# An antibody against the ubiquitin-like protein pmt3/smt3

A lysine stood out on one strand of our target, offering both a hydrocarbon stem to lean on and a charged tip for hydrogen bonds. That target was the ubiquitin-like protein pmt3/smt3 from Euphorbia lathyris, or possibly one domain of it, and the binder was an antibody Fv. Every structure and effect here was computed, with predicted complexes judged at their interface, and nothing was measured.

The target sequence: MESRTKDPDIQRLTIRVKTQDGNLRNYMINKHTLISKLLQNHCQRIDRDYRTVVFLINGERFDQKKTPAQLNLRNNAVIEAFVHMEGGGGINSSF

The starting heavy and light chains: VH: QVQLQESGPGLVKPSQTLSLTCTVSAYPSKYVYFWNWIRQHPGKGLEWIGYILLERITKYNPSLKSRVTISRDTSKNQFSLKLSSVTAADTAVYYCARMRSSFALDSWGQGTTLTVSS VL: DIQMTQSPSSLSASVGDRVTITCRASQNIYNFLAWYQQKPGKVPKPLIYSASNLQSGVPSRFSGSGSGTDFTLTISSLQPEDVATYFCHQLLAYPSTFGAGTKLELK

The predicted pose of the binder on its target:
């Protein structure tokens, strides 16, 4: 049952995605849209393969096939993005 | 609570490679931690050296970049710092420390003093 | 690199005083700021994370405020055991960077 009036702003929230360089991108998303859609959009914007990026919320892995509502995310929640390095060594600032 | 303990030499000659190890007491956690090295120069200053995340993702302070390597051996609950070509400017207390996300360095080792002297 | 400027570099205060220490970032760091306490001869200890959240086990007389570029650590009523050097630390961008510290002395 929807509470009172359906307001588009009530159904949306801002998610912030932070990269290691301190870039922090804001995304508006419906709280019932899969979070993976936001993360894939983010990867396209930074020109990275979605499968190679590690995403954490408050230091934890999370099920990316869930919605912000299912993850209990609040407005201005921060997701941190880290590029996964293949084959040992670290991710260096080699760009 | 997690405990971190640094080990390594107390004295290193110029041009040599410093090698430090941090032993971490195991404690169950759902968190993915960053394992950091920090140093404190005589008289005050704290300097972030770098971290390792998920045993593979490293980030280093550009001021030290080509001289630093951080690695982790999860089978031994250890992570290490190698700093090559040391000079007197590398004399400091070296700390290992744990961090969750972009919060704070929430657990620190006791620190180990490195002196670089001929 | 994001520079962190702490002030004052040192101060003296009496037991019971309200103490404020400030930290300024060279660019917007939102709330990605931590505060640490380092007592003489000891290792740094976390006090505040995310600008305003008190670390577990830290006395409630400590508080943090601010966002963006200007941040404040406050001790509401100074105690003798609060003699220490205090550091701010930005965690928005790597290399993460510390302020130079504020040495707090009693009296």
């Amino acid at each position: 049952m929807e509470s009172r009036t359906k307001d588009p702003d009530i159904q949306r929230l801002t998610i912030r995605v932070k990269t290691q360089d301190g870039n922090l991108r804001n995304y508006m998303i419906n709280k019932h849209t899969l979070i993976s859609k936001l993360l894939q959009n983010h990867c396209q914007r930074i020109d990275r393969d979605y499968r190679t990026v590690v995403f954490l919320i408050n230091g934890e892995r999370f099920d990316q096939k869930k919605t912000p509502a299912q993850l209990n995310l609040r407005n201005n929640a921060v997701i941190e993005a880290f590029v996964h390095m293949e084959g040992g060594g670290g991710i260096n600032s080699s760009f | 609570q997690v405990q971190l303990q640094e080990s390594g030499p107390g004295l290193v000659k110029p041009s040599q490679t410093l090698s430090l190890t941090c032993t971490v007491s195991a404690y169950p956690s759902k968190y993915v931690y960053f394992w950091n090295w920090i140093r404190q120069h005589p008289g005050k200053g704290l300097e972030w050296i770098g971290y390792i995340l998920l045993e593979r993702i490293t980030k280093y302070n550009p001021s030290l970049k080509s001289r630093v390597t951080i690695s982790r051996d999860t089978s031994k609950n250890q992570f290490s710092l190698k700093l090559s070509s040391v000079t007197a400017a590398d004399t400091a207390v070296y700390y290992c420390a744990r961090m969750r996300s972009s919060f704070a360095l929430d657990s620190w080792g006791q620190g180990t003093t490195l002196t670089v002297s001929s | 690199d994001i520079q962190m400027t702490q002030s004052p570099s040192s101060l003296s205060a009496s037991v019971g005083d309200r103490v404020t220490i400030t930290c300024r970032a060279s660019q917007n760091i939102y709330n990605f700021l931590a505060w640490y306490q380092q007592k003489p001869g000891k290792v740094p200890k976390p006090l505040i994370y995310s600008a305003s959240n008190l670390q577990s086990g830290v006395p409630s007389r400590f508080s943090g405020s601010g966002s963006g570029t200007d941040f404040t650590l406050t001790i509401s009523s100074l105690q003798p055991e609060d003699v220490a050097t205090y550091f701010c630390h930005q965690l928005l961008a790597y290399p993460s960077t510390f302020g130079a510290g504020t040495k707090l002395e009693l009296k």

Numbering ran sequentially along each chain, following no antibody scheme. Binder residues are marked heavy or light, and the rest belong to the target.

Our lysine was Lys18. At the start, light Phe32 and light Leu92 rested against it, while heavy Ser102 hydrogen-bonded to both it and Glu80. Other heavy residues covered Val54, Leu56, Phe82 and the loop from Asn58 to Arg61. Each step made one mutation in the best design so far, which we call the template.

## The light chain around Lys18

We began with light Phe32Met, and the modelled interaction got weaker. The phenylalanine, in CDR-L1, had lain against Lys18, Leu24 and Val78, whereas methionine reached only Lys18. A flexible chain was probably a poor substitute for a flat ring here.

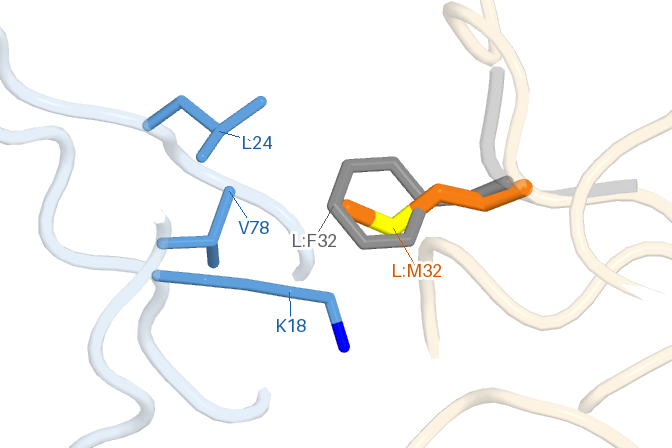
Light Phe32Met with Lys18, Leu24 and Val78, showing the old side chain in gray, the new in orange and target residues in blue. Only one of the repeated predictions is pictured each time, with dashes for its possible hydrogen bonds; a bond that most other predictions lack is treated as absent in the text.

Light Leu91Met, in CDR-L3, made no real difference to the score. Leucine had only grazed Lys18, and methionine hydrogen-bonded to it through the backbone, something that requires no particular side chain. We kept leucine.

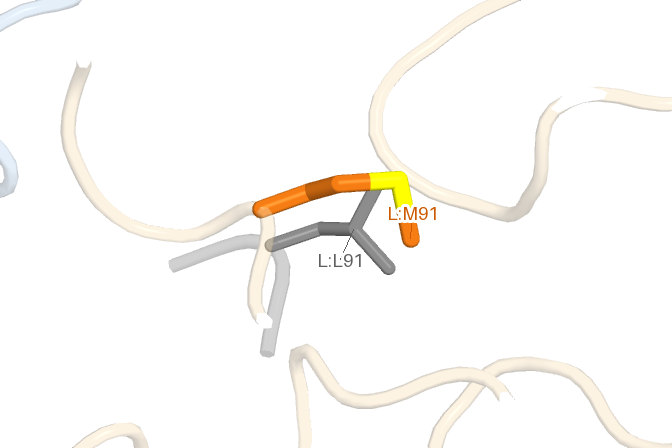
Light Leu91Met, with no target residue near enough to be drawn.

Light Phe32Tyr gave a better predicted binder and became the template. Like methionine, tyrosine kept Lys18 and let go of Leu24 and Val78, so those lost contacts could hardly explain the methionine result alone. Heavy Arg100 also lost its hydrogen bond to the Asn58 backbone. A ring with a polar tip may have suited the lysine's surroundings, but the contacts did not account for the gain.

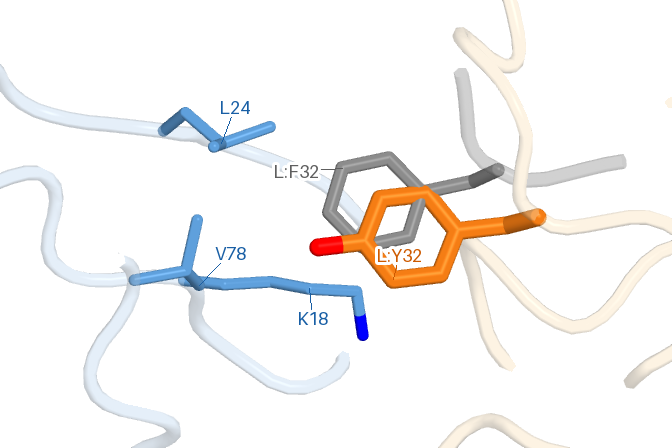
Light Phe32Tyr with Lys18, Leu24 and Val78.

## CDR-H2 and CDR-L1, on opposite flanks

With heavy Lys59Asn, the modelled interaction grew stronger, and we carried the mutation forward. Both side chains touched Met85, so the differences lay elsewhere. Heavy Thr58 formed a backbone-to-backbone hydrogen bond with Met85, heavy Leu53 reached Val54, and heavy Arg100 recovered its bond to Asn58. Perhaps the shorter, neutral residue let CDR-H2 settle closer.

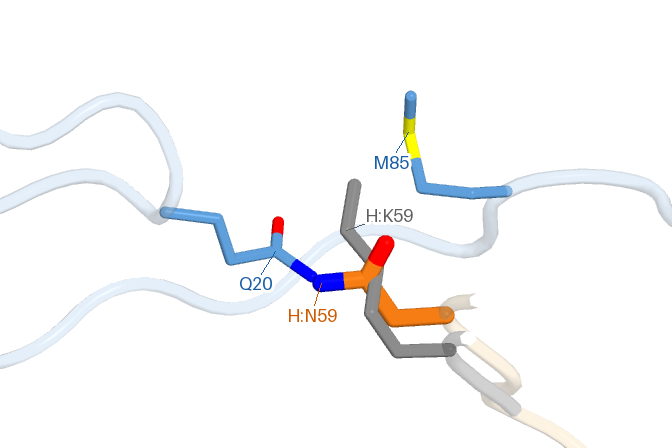
Heavy Lys59Asn with Gln20 and Met85.

Light Tyr30Lys brought a large predicted loss. Lysine still met Leu24, as tyrosine had, but light Leu92 no longer packed against Lys18. A broad ring had given way to a thin, positive chain near Arg16 and Lys18, plausibly a poor match in both shape and charge.

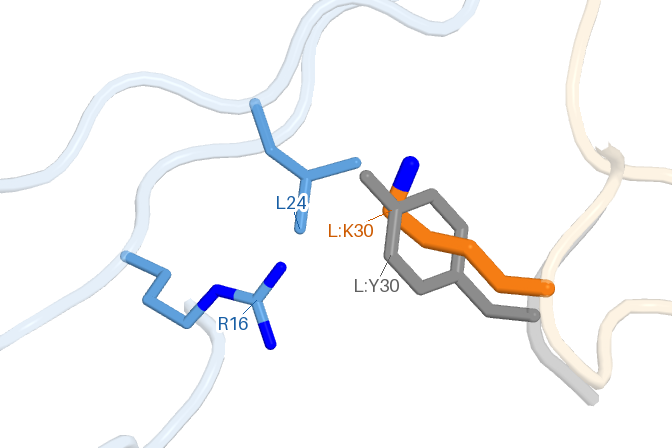
Light Tyr30Lys with Arg16 and Leu24.

The reversion light Tyr32Phe was inferior by the score. Either ring lay against Lys18. With phenylalanine, heavy Ser102 and light Leu91 gained backbone hydrogen bonds, but packing was lost between heavy Leu53 and Val54, light Leu92 and Lys18, and light Ala93 and Asp21. The hydroxyl had now been favored in both directions, though it showed no bond of its own, and tyrosine stayed.

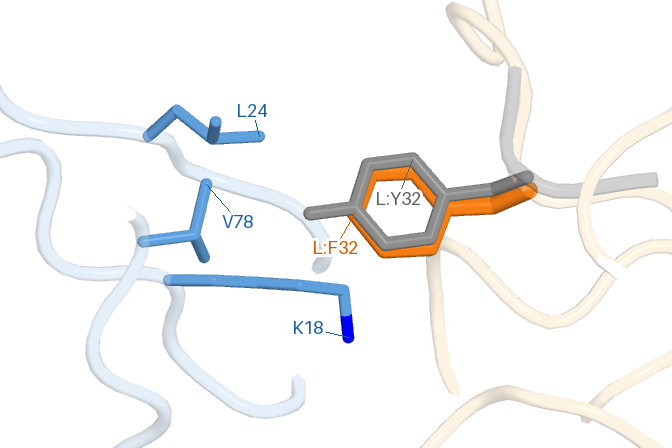
Light Tyr32Phe with Lys18, Leu24 and Val78.

Heavy Arg56Ile, in CDR-H2, made a poorer predicted binder. The backbone hydrogen bond to His84 survived, while heavy Val32 lost touch with Arg61. Later models showed the arginine bonding to the backbone of Thr52, so its long polar reach may have been what isoleucine lacked.

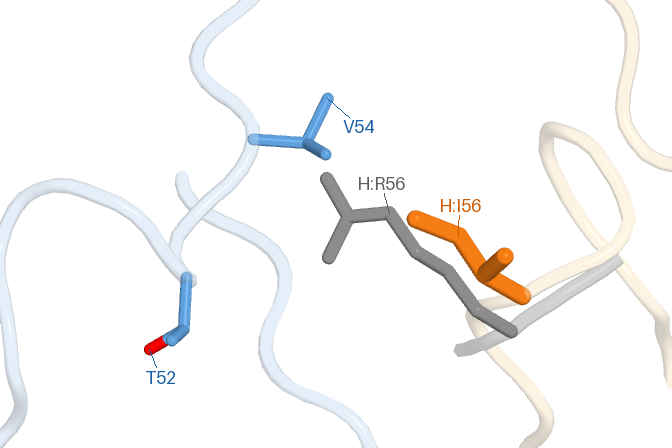
Heavy Arg56Ile with Thr52 and Val54.

## The rim of the site

Heavy Tyr31Ser, in CDR-H1, left the modelled interaction about level. Tyrosine had rested on Glu60, and serine hydrogen-bonded to it instead. Heavy Arg100 took over the Glu60 salt bridge from heavy Lys30, and heavy Val32 lost its backbone bond to Gly59. The exchanges seemed to cancel, and the template stood.

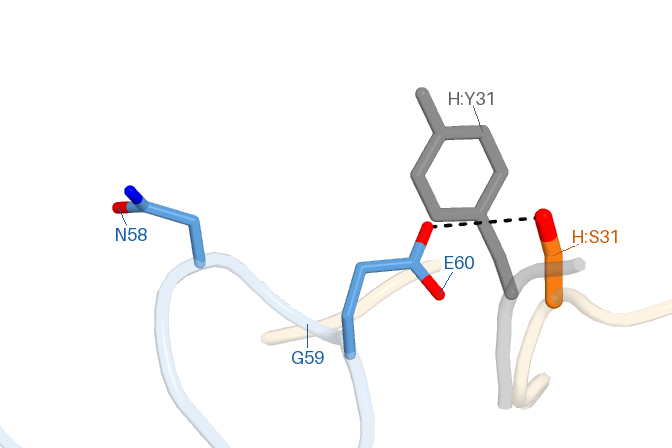
Heavy Tyr31Ser with Asn58, Gly59 and Glu60.

Light Tyr30Arg weakened the modelled interaction. Arginine retained the Leu24 contact but put its charge close to Arg16, and heavy Arg100 lost its bond to the Asn58 backbone. Both positive replacements had now fared worse than tyrosine, consistent with repulsion, although the contacts did not show why lysine had cost more.

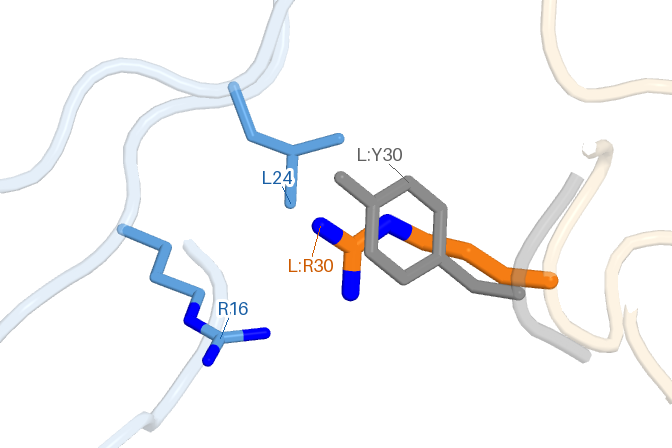
Light Tyr30Arg with Arg16 and Leu24.

For heavy Tyr60Phe, the score hardly moved. Both rings, in CDR-H2, lay along Glu86 and Gly87, so this hydroxyl appeared dispensable. The bond from heavy Arg100 to Asn58 vanished again without evident cost. We stayed with tyrosine.

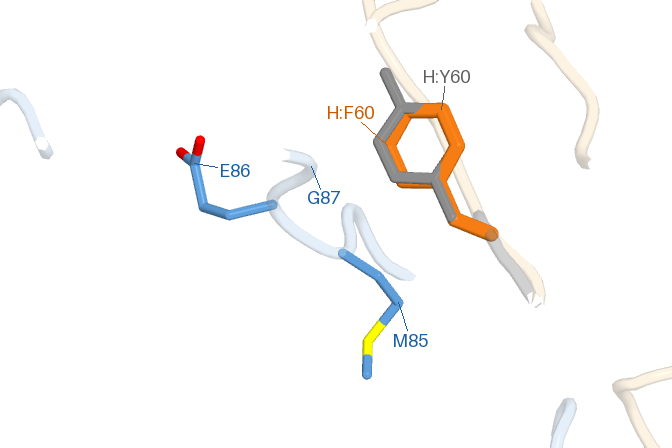
Heavy Tyr60Phe with Met85, Glu86 and Gly87.

## The Phe82 patch and Asn58

Heavy Phe34Leu produced a predicted gain and entered the template. Phenylalanine, in CDR-H1, had touched Leu56 and Phe82, and leucine kept only Phe82. However, heavy Tyr31 now met Gly59, and heavy Arg100 and Ser101 packed against Asn58, while light Leu92 and Ala93 gave up packing on Lys18 and Asp21. The smaller side chain may have allowed the heavy loops to sit more snugly.

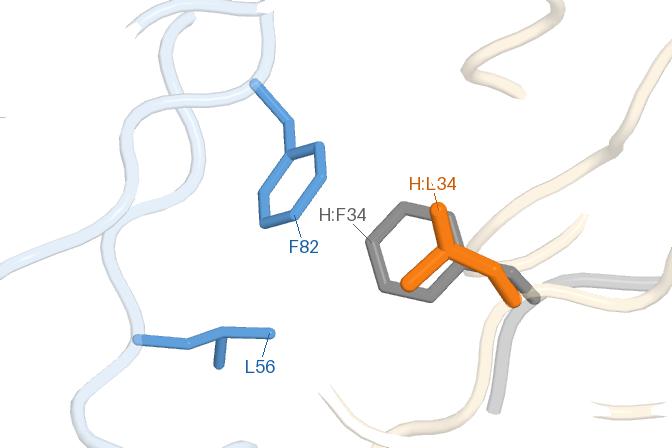
Heavy Phe34Leu with Leu56 and Phe82.

The same exchange in CDR-H3, heavy Phe103Leu, brought neither predicted gain nor loss and was not adopted. The ring had touched Asn58, whereas leucine found no consistent partner. That contact apparently contributed little.

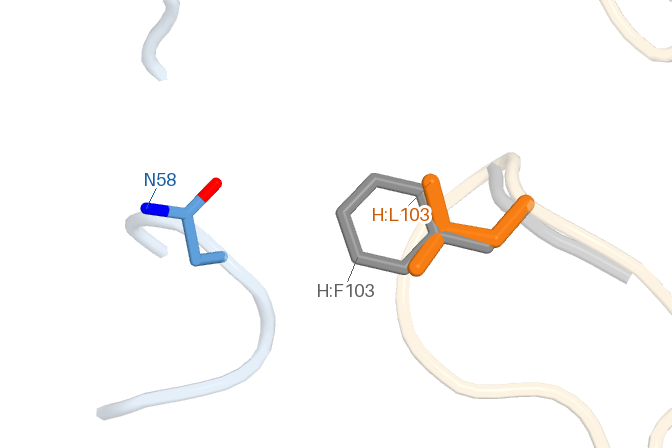
Heavy Phe103Leu with Asn58.

Heavy Leu54Ile scored much like the template, so leucine remained. Both isomers merely brushed Val54 and Arg61, and an added contact between heavy Ile57 and Val83 brought no clear benefit.

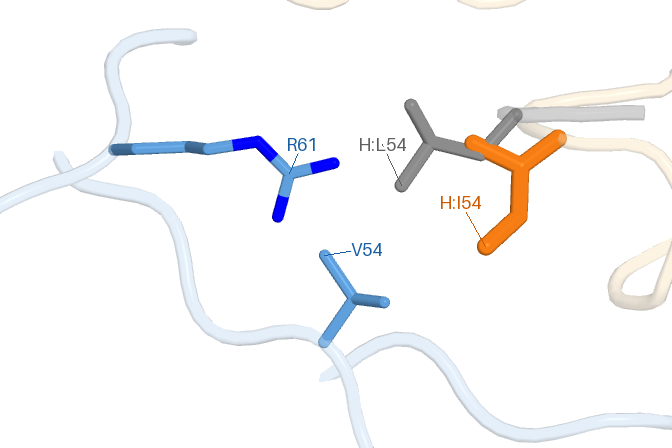
Heavy Leu54Ile with Val54 and Arg61.

Predicted binding was also essentially unchanged by heavy Ile57Thr, which we left aside. Threonine held on to Phe82 and His84 but lost Val54, and heavy Arg56 lost its bond to Thr52. New hydrogen bonds from heavy Thr58 to His84 and the Met85 backbone may have compensated.

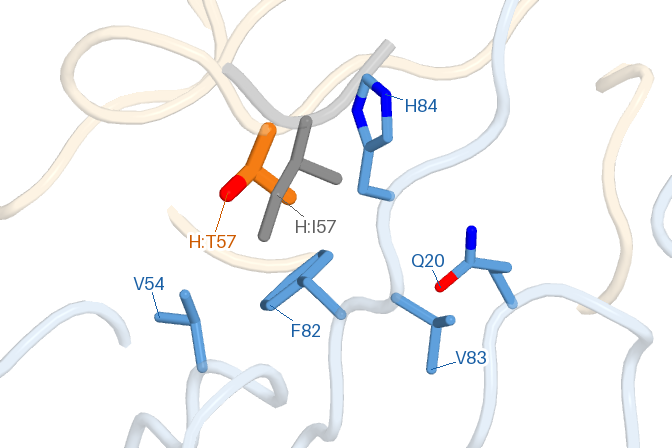
Heavy Ile57Thr with Gln20, Val54, Phe82, Val83 and His84.

Heavy Arg100Lys was a draw by the score, and arginine stayed. It had packed against Asn58, while lysine only skimmed Asn58 and Gly59. With the charge preserved, that packing seemed to matter little.

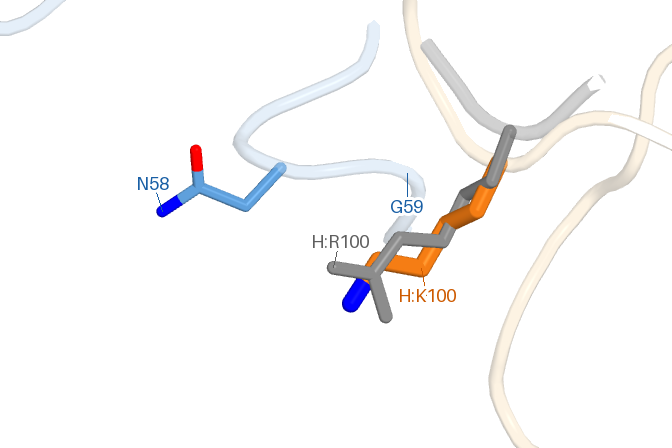
Heavy Arg100Lys with Asn58 and Gly59.

## What the target wanted

The best design combined light Phe32Tyr, heavy Lys59Asn and heavy Phe34Leu. It was a far better predicted binder than the start, and its interface was modelled with confidence.

Its sequences: VH: QVQLQESGPGLVKPSQTLSLTCTVSAYPSKYVYLWNWIRQHPGKGLEWIGYILLERITNYNPSLKSRVTISRDTSKNQFSLKLSSVTAADTAVYYCARMRSSFALDSWGQGTTLTVSS VL: DIQMTQSPSSLSASVGDRVTITCRASQNIYNYLAWYQQKPGKVPKPLIYSASNLQSGVPSRFSGSGSGTDFTLTISSLQPEDVATYFCHQLLAYPSTFGAGTKLELK

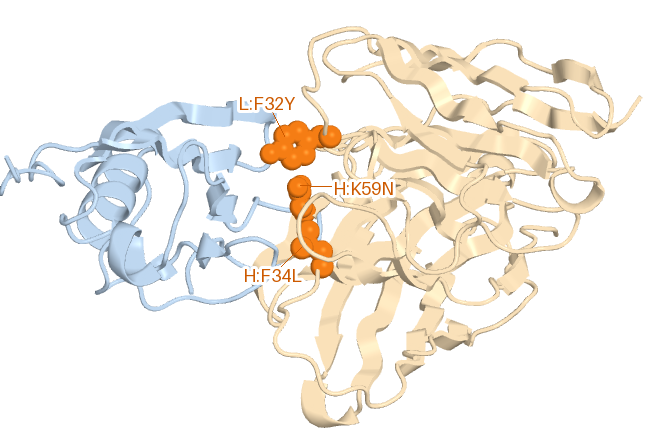
The whole final complex, with the target in pale blue, the binder in pale orange and side chains that differ from the start as orange spheres.

The predictions favored tyrosine at light 32 against Lys18, and tyrosine at light 30 over Leu24. On the heavy chain they favored leucine at 34 against Phe82, arginine at 56 near Thr52, and a short, neutral asparagine at 59, although that residue had no steady target contact in the final model.

Other contacts persisted without being tested by mutation. Heavy Ser101 and Ser102 offered small hydrogen-bonding side chains to Glu80, with Ser102 also reaching Lys18. Heavy Lys30 paired with Glu60, heavy Tyr51 bonded to Gln20, and heavy Val32 and Leu53 covered the hydrophobic patch. Heavy 31, 54, 57, 60, 100 and 103 and light 91 tolerated the substitutions tried.

The changes to avoid, by these predictions, were a positive charge at light 30 beside Arg16, loss of the ring or hydroxyl at light 32, and isoleucine in place of the arginine at heavy 56.